Student: The target is the bacterial Clp protease adapter ClpS: MSTEQPAVTVRPAVSFAVASDEELERPYRVIVQNDDVTPMDFVVIVLRVFFGLDLARAEQVMLTAHYEGRALVTVLPLQEAQERVYQAHHAAREAGYPLTFYLEPDEQ

The starting nanobody is: QLQLVESGGGLVQAGGSLRLSCTASGSVAIMGWFRQGPGKEREFVAVILWKSGNAYYVDSVKGRFTISRDNAKNTLYLQMNSLKSEDTAVYYCAAYAGGDSGKLYWGKGTRVTVSS

A model of the two together, with the target as the first chain:
Amino acid sequence: MSTEQPAVTVRPAVSFAVASDEELERPYRVIVQNDDVTPMDFVVIVLRVFFGLDLARAEQVMLTAHYEGRALVTVLPLQEAQERVYQAHHAAREAGYPLTFYLEPDEQ
Amino acid sequence: QLQLVESGGGLVQAGGSLRLSCTASGSVAIMGWFRQGPGKEREFVAVILWKSGNAYYVDSVKGRFTISRDNAKNTLYLQMNSLKSEDTAVYYCAAYAGGDSGKLYWGKGTRVTVSS
């Protein structure tokens, strides 16, 4: 029985095609979705660990998601955004939580 | 309540090594290390997912620090190599127990001083 955890297929579902090198460098908005299950302290830890936010900013993002349903976490090049979202999802699922991030192109 | 007891801090010369330990009194889902230097806010250093053993680090310590755990002893470790003066801080063990508890638990900290 395999104990290997990482599911290679746990990538943001926002892209339907293999991204070009040019697209991988384009800025994307990383968005966190509120889910009413994931504890607020856990959300803050994920934001700090995987997205590099300081405590004050992570708390602001968590509260915005809680009260408004979603929040902008940060803007990153697509490749980096995909990697960090993958890692954040993996940590959340191991802890048993449905915390979800998704990506939107950072257009205007 | 989950209790976290750190040990292993001390005075070490730049370039040296030190190993920190943190023992948890109960089940954990995620454990990690944060540190607080003089006049700074507490910053993330490293975290390990308890079940999988997957580890993540702040960029400034990658390649120098290694986080690990011993499931049988319920103990978290941080091996710190190639220490620099900027690594001087109080190092705090942190743990998240998972489940219904939304609480992040902190140890009392262990001081690391890196001298030139």
């Amino acid at each position: 029985m395999s104990t290997e955890q990482p599911a290679v297929t746990v990538r943001p579902a926002v892209s339907f095609a293999v991204a070009s090198d040019e697209e991988l460098e384009r800025p994307y908005r990383v968005i966190v979705q509120n889910d009413d299950v994931t504890p607020m302290d856990f959300v803050v830890i994920v934001l700090r660990v995987f997205f590099g936010l300081d405590l004050a900013r992570a708390e602001q993002v968590m509260l915005t998601a809680h009260y408004e349903g979603r929040a902008l976490v940060t803007v990153l090049p697509l490749q980096e955004a995909q990697e960090r979202v993958y890692q954040a999802h993996h940590a959340a699922r191991e802890a048993g939580y449905p915390l979800t991030f998704y990506l939107e192109p950072d257009e205007q | 309540q989950l209790q976290l007891v750190e040990s292993g801090g001390g005075l070490v010369q730049a370039g040296g090594s030190l190993r920190l330990s943190c023992t948890a009194s109960g089940s954990v889902a995620i454990m990690g290390w944060f540190r607080q230097g003089p006049g700074k806010e507490r910053e993330f250093v490293a975290v390990i997912l308890w079940k999988s053993g997957n580890a993540y680090y702040v960029d400034s310590v990658k390649g120098r620090f290694t986080i690990s755990r011993d499931n049988a002893k319920n103990t978290l470790y941080l091996q710190m190599n190639s220490l620099k003066s900027e690594d001087t801080a109080v190092y705090y063990c942190a743990a998240y127990a998972g489940g219904d508890s939304g609480k992040l638990y902190w140890g009392k900290g262990t001081r690391v001083t890196v001298s030139s």

How does it sit?

Tutor: Across a mostly helical surface. Numbering each chain sequentially, the binder's I30 and Y96 rest on target F42, its F34 and L104 on I45, its F44 on V49, and its Y56 on F50 and Q87. Binder L49 lies against target H90, A91 and E94, while binder K51 and S52 hydrogen-bond to E94. All structures and binding effects here are computed estimates, untested by experiment.

Student: Is K51E with Y56L something I'd regret ordering?

Tutor: Probably; predicted binding gets far worse, with no reliable pose. E51 would put a negative charge beside target E94, and L56 removes the ring lying on target F50 and Q87. Either could be responsible.

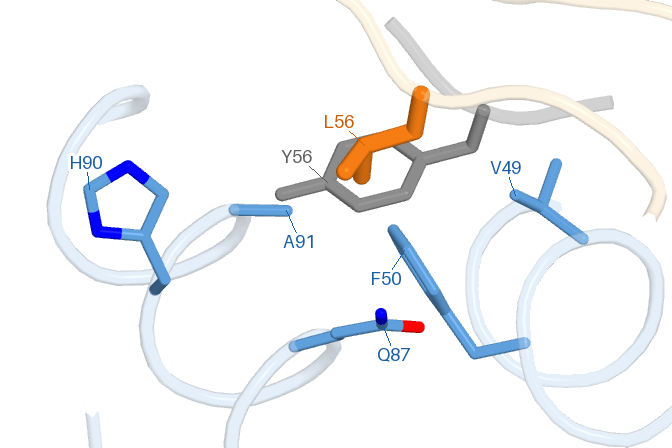
Binder Y56L near target F50 and Q87, with the old side chain gray, the new one orange and target residues blue. The close-ups each come from a single predicted structure, whose polar contacts are dashed; the text counts only contacts that most of the models share.

Student: Suppose Y96F and G102S were introduced. What would happen to binding?

Tutor: It is predicted to improve, making this the running best. Binder Y96 packed against target F42; F96 also reaches P39, D41 and Y97. Losing the hydroxyl may let the ring settle into this largely nonpolar patch. Binder S102 also rests on target P39, so the credit can't be assigned.

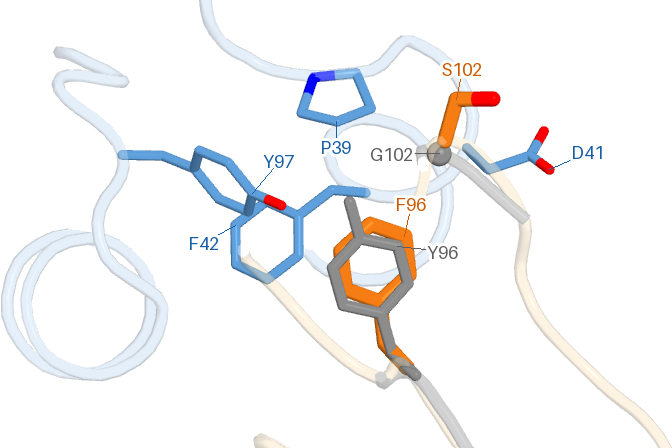
Binder Y96F and G102S with target P39, D41, F42 and Y97.

Student: Does the W50S, Y56N design still hold onto the target as well?

Tutor: No, it is predicted to hold far less well. Binder position 50 loses its backbone hydrogen bond to target E94, and N56 keeps target F50 but loses Q87. Both mutations replace large rings with small polar groups, probably leaving less surface buried.

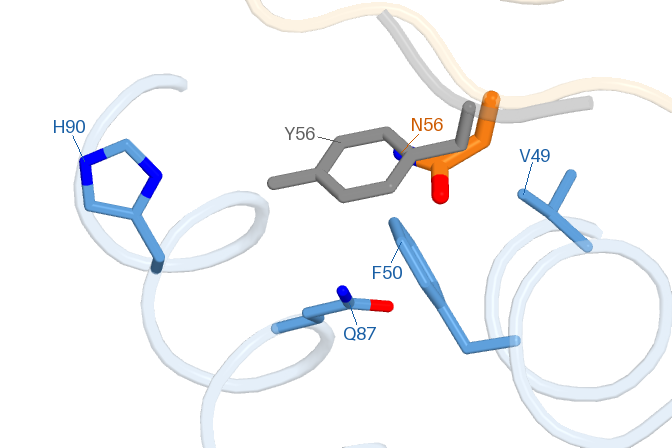
Binder Y56N beside target F50 and Q87.

Student: Assume F96K and S101Y were introduced. Is binding predicted to drop?

Tutor: Yes, sharply, and no dependable pose emerges. Lysine would bring a charge where the binder's ring meets target P39, F42 and Y97. Tyrosine might also crowd target P39 and Y97, which the serine only grazed.

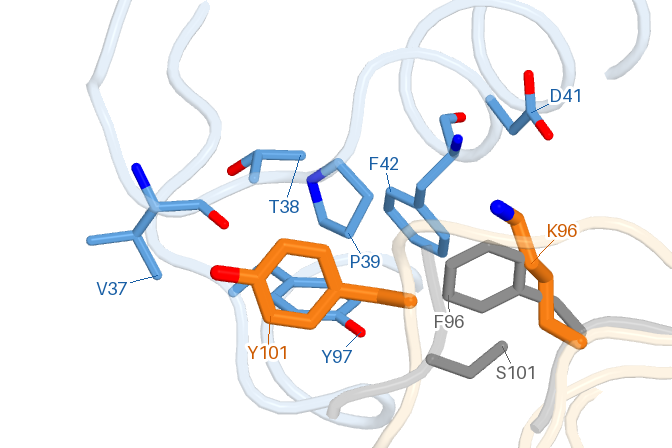
Binder F96K and S101Y, overlaid on the earlier pose, near target P39, F42 and Y97.

Student: Do N54I and S102G bring stronger binding than the running best?

Tutor: Yes, stronger binding is predicted, and both carry forward alongside F96. Binder N54 only skimmed target H90 in the running best, whereas I54 presses against it, plausibly adding nonpolar contact. The restored glycine at binder 102 touches target P39 more lightly than serine did.

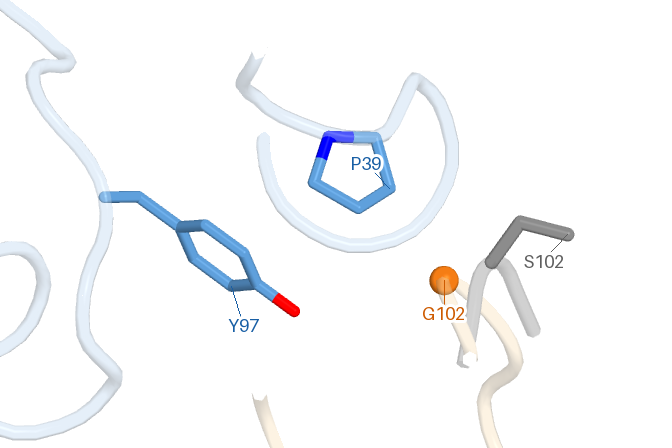
Binder S102G beside target P39 and Y97.

Student: Would I regret ordering L49K with G99I?

Tutor: Probably; modelled binding is much worse, and the binder's placement becomes uncertain. Lysine replaces a leucine fitted against target H90, A91 and E94, and the nearby acid evidently doesn't rescue the design. Isoleucine could also distort the binder loop where G99 hydrogen-bonds to target Y97.

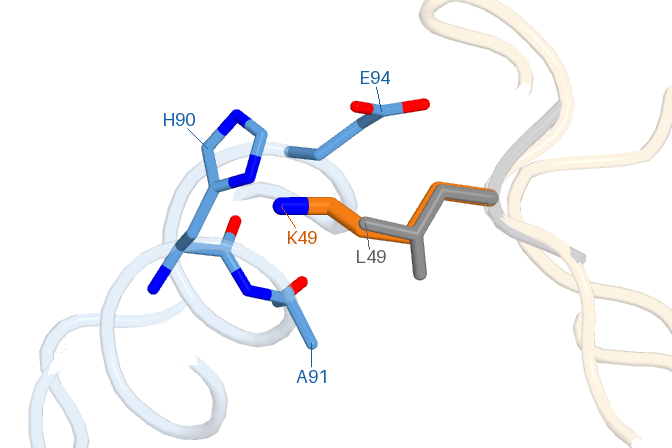
Binder L49K, overlaid on the earlier pose, with target H90, A91 and E94.

Student: Suppose I30W and S52K went in. What would happen?

Tutor: Binding is expected to weaken greatly. Binder W30 keeps target F42 and adds I45, but K52 loses serine's hydrogen bonds to target E94, and binder W50 loses its bond there too. That suggests an opposite charge is no substitute for well-placed hydrogen bonds, though tryptophan's bulk may contribute.

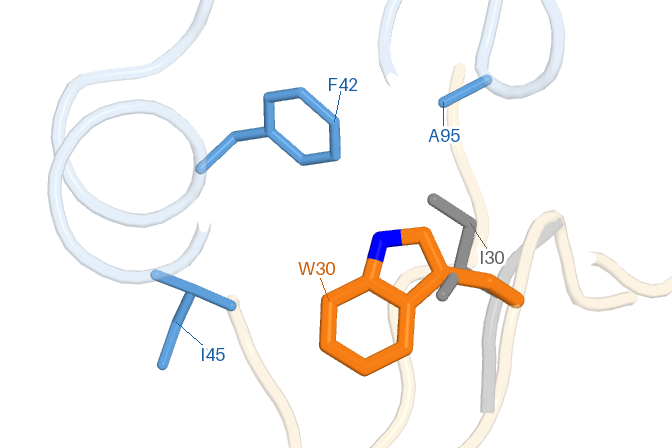
Binder I30W near target F42, I45 and A95, with the old binder overlaid on the new pose.

Student: Does the V47F, G102A design hold on as well as before?

Tutor: No, its predicted hold is far weaker. Binder F47 packs against target V49 and F50, where valine just brushed V49, and binder A102 leans more on target P39. These added contacts don't explain the loss; crowding is one possibility.

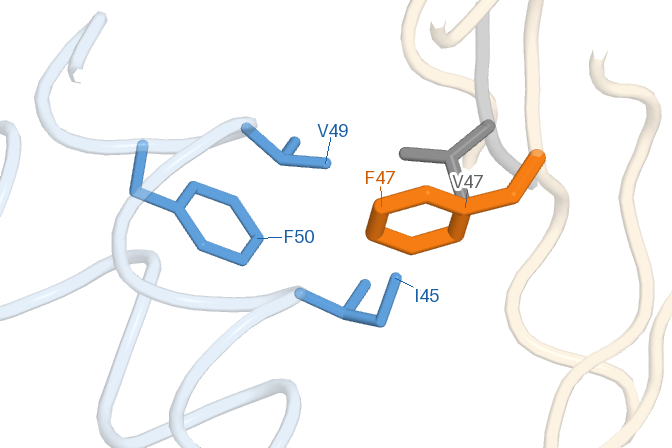
Binder V47F with target I45, V49 and F50.

Student: Assume K51Y and Y56S were introduced. Does predicted binding drop?

Tutor: Yes, it's predicted to drop steeply, leaving no trustworthy pose. Serine is probably too small to span target F50 and Q87, and tyrosine at binder 51 may disturb the packing and backbone bond to target E94.

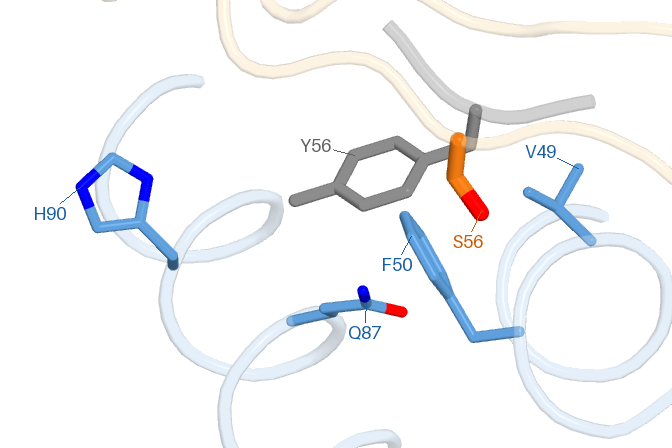
Binder Y56S near target F50 and Q87.

Student: Do I54N and D100P give stronger binding than the running best?

Tutor: Yes, computed binding is stronger, so the running best now has N54, F96 and P100. Asparagine gives up the packing on target H90. Binder D100 had no steady contact, while P100 grazes target V37 and P39, and binder L104 gains target D41. Proline may stiffen the loop, or removing a negative charge may ease its approach to D41.

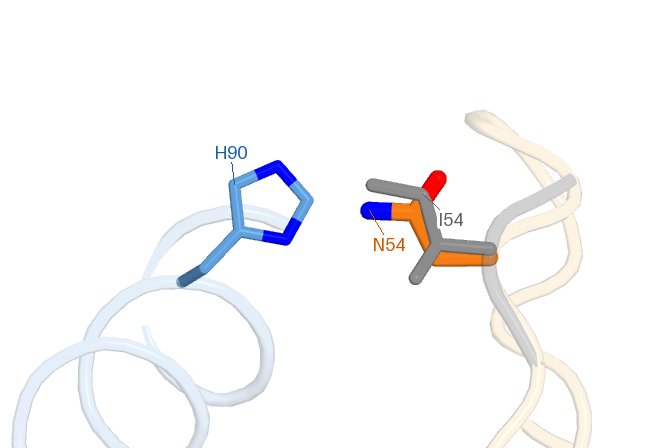
Binder I54N beside target H90.

Student: Is I30N with V47E an order I'd regret?

Tutor: Probably; predicted binding is far poorer, without a convincing pose. In the running best, binder I30 and V47 lie against target F42 and V49 respectively. Burying an amide and an acid against those nonpolar partners is likely costly.

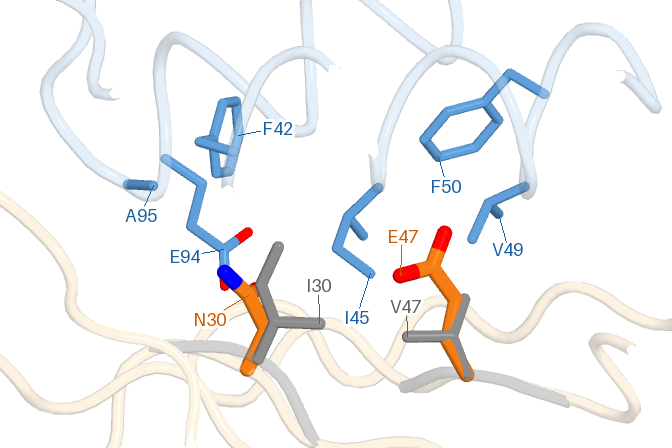
Binder I30N and V47E, overlaid on the earlier pose, near target F42 and V49.

Student: Suppose S52T and Y56F were introduced. How would binding respond?

Tutor: It is predicted to weaken. Binder T52 keeps the hydrogen bonds to target E94 and adds packing, and F56 still covers target F50 and Q87. The contacts give no clear reason, though the missing tyrosine hydroxyl is a candidate.

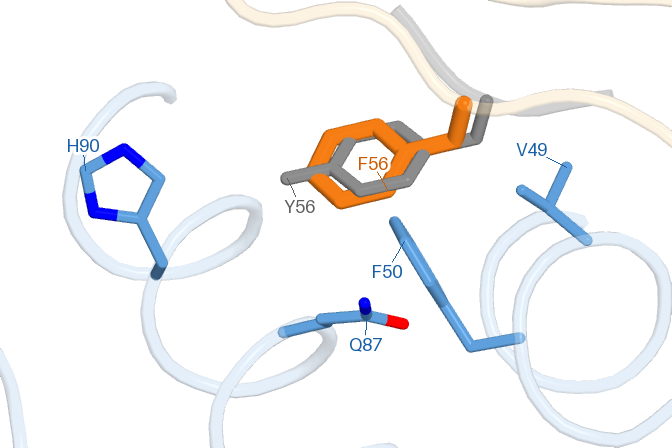
Binder Y56F with target F50, Q87 and H90.

Student: With Y56L and G102K, does the binder hold on as well?

Tutor: No, far less well in the predictions, which settle on no pose. Leucine lacks the flat ring that meets target F50 and Q87, and lysine may be too long for the spot beside target P39 and Y97.

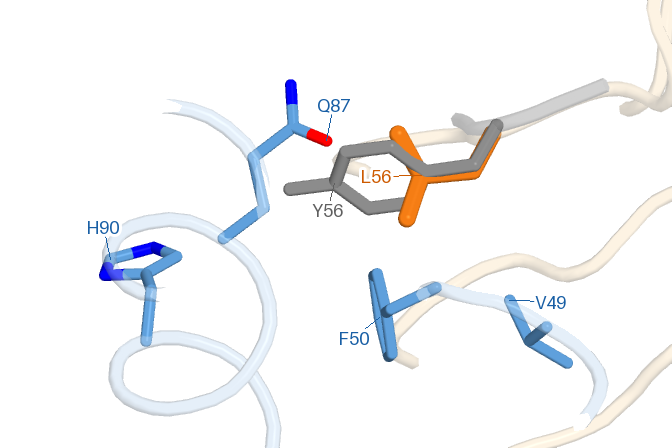
Binder Y56L beside target V49, F50 and Q87.

Student: Assume Y56F comes with G99H. Is binding predicted to drop?

Tutor: Yes, it's predicted to drop. Binder F56 keeps its partners. Binder H99 retains the bond to target Y97, packs against G96 and Y97, and adds a backbone bond to A95, but binder L104 loses target D41. Both designs containing Y56F fall behind, hinting that the hydroxyl matters, although neither isolates it.

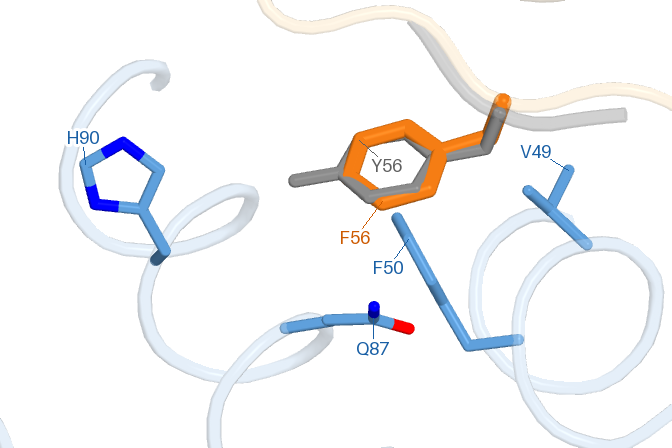
Binder Y56F near target F50 and Q87.

Student: Do I30L and G102S bring stronger binding than the running best?

Tutor: No; predicted binding roughly matches it, and neither is kept. Binder L30 touches target F42 more lightly than isoleucine, while S102, like glycine, only skims target P39 and Y97.

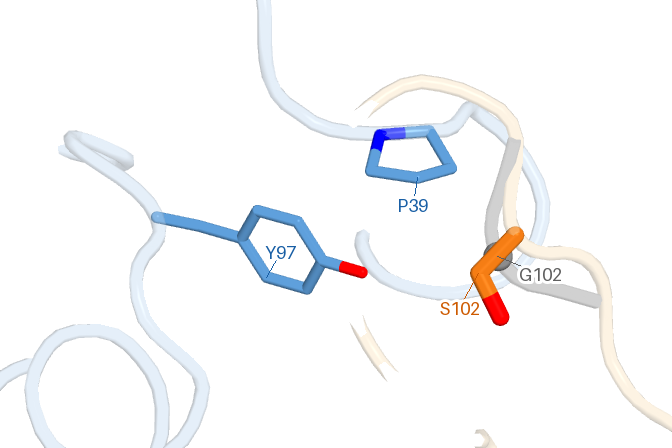
Binder G102S with target P39 and Y97.

Student: Would I regret ordering G99A with G102V?

Tutor: Not really; predicted binding is about unchanged, and the running best stays. Binder A99 trades the hydrogen bond to target Y97 for a backbone bond to A95 and packing on G96 and Y97. Binder V102 settles against target P39. The extra contact brings no evident benefit.

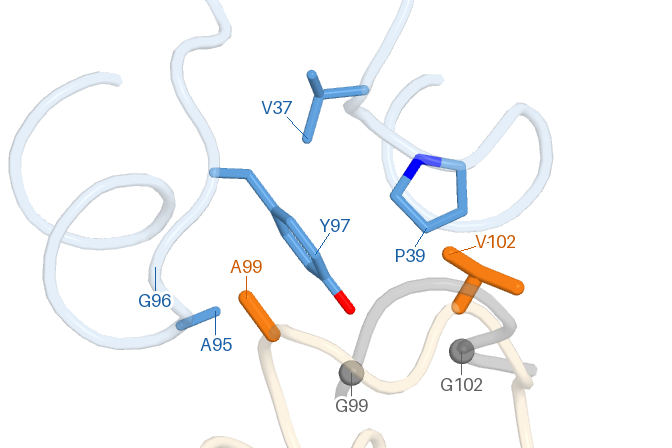
Binder G99A and G102V near target P39, A95, G96 and Y97.

Student: Suppose I30L and N54I were introduced together. What would happen?

Tutor: Binding is expected to improve, and both are kept. Binder L30 eases away from target F42, and I54, like asparagine, only brushes target H90, so the contacts don't explain the gain. N54I appears in two improved designs, which points toward it, though another improves while reversing it.

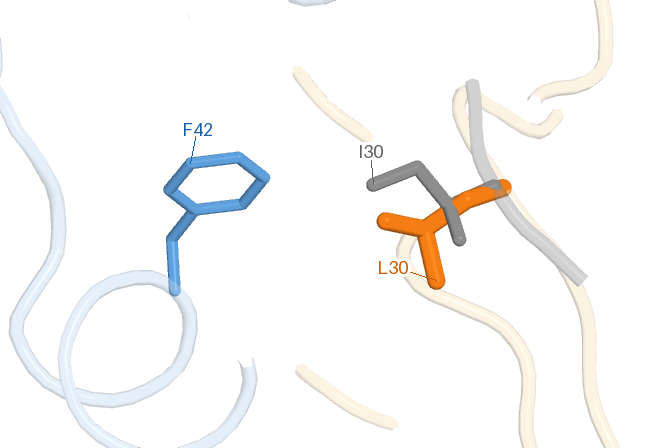
Binder I30L beside target F42.

Student: Which design is best overall?

Tutor: That one, with predicted binding far better than the start. It carries I30L, N54I, Y96F and D100P: QLQLVESGGGLVQAGGSLRLSCTASGSVALMGWFRQGPGKEREFVAVILWKSGIAYYVDSVKGRFTISRDNAKNTLYLQMNSLKSEDTAVYYCAAFAGGPSGKLYWGKGTRVTVSS

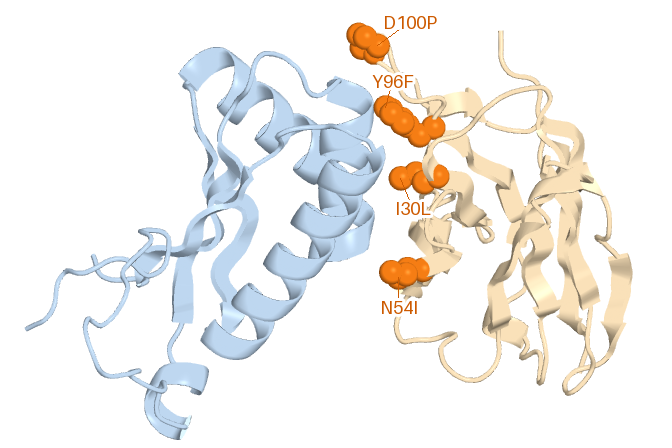
The final complex, with the target pale blue, the binder pale orange and side chains that differ from the start as orange spheres.

Student: So what does this target want from a binder?

Tutor: The predictions favor two aromatic anchors on the binder: tyrosine at 56, against target F50 and Q87, and phenylalanine at 96, among target P39, D41, F42 and Y97. Between them, the binder's nonpolar F34, F44, V47 and L104 cover target I45 and V49. Around target E94, they favor leucine at binder 49, the backbone bond from K51 and a small hydrogen-bonding residue at 52. Proline at binder 100 and isoleucine at 54 accompany gains, while 99 and 102 tolerate some small side chains.

They disfavor replacing binder Y56, putting charges at its nonpolar positions 47, 49 and 96, and adding large rings at 30 or 47. Because the mutations come in pairs, each of these preferences is an inference.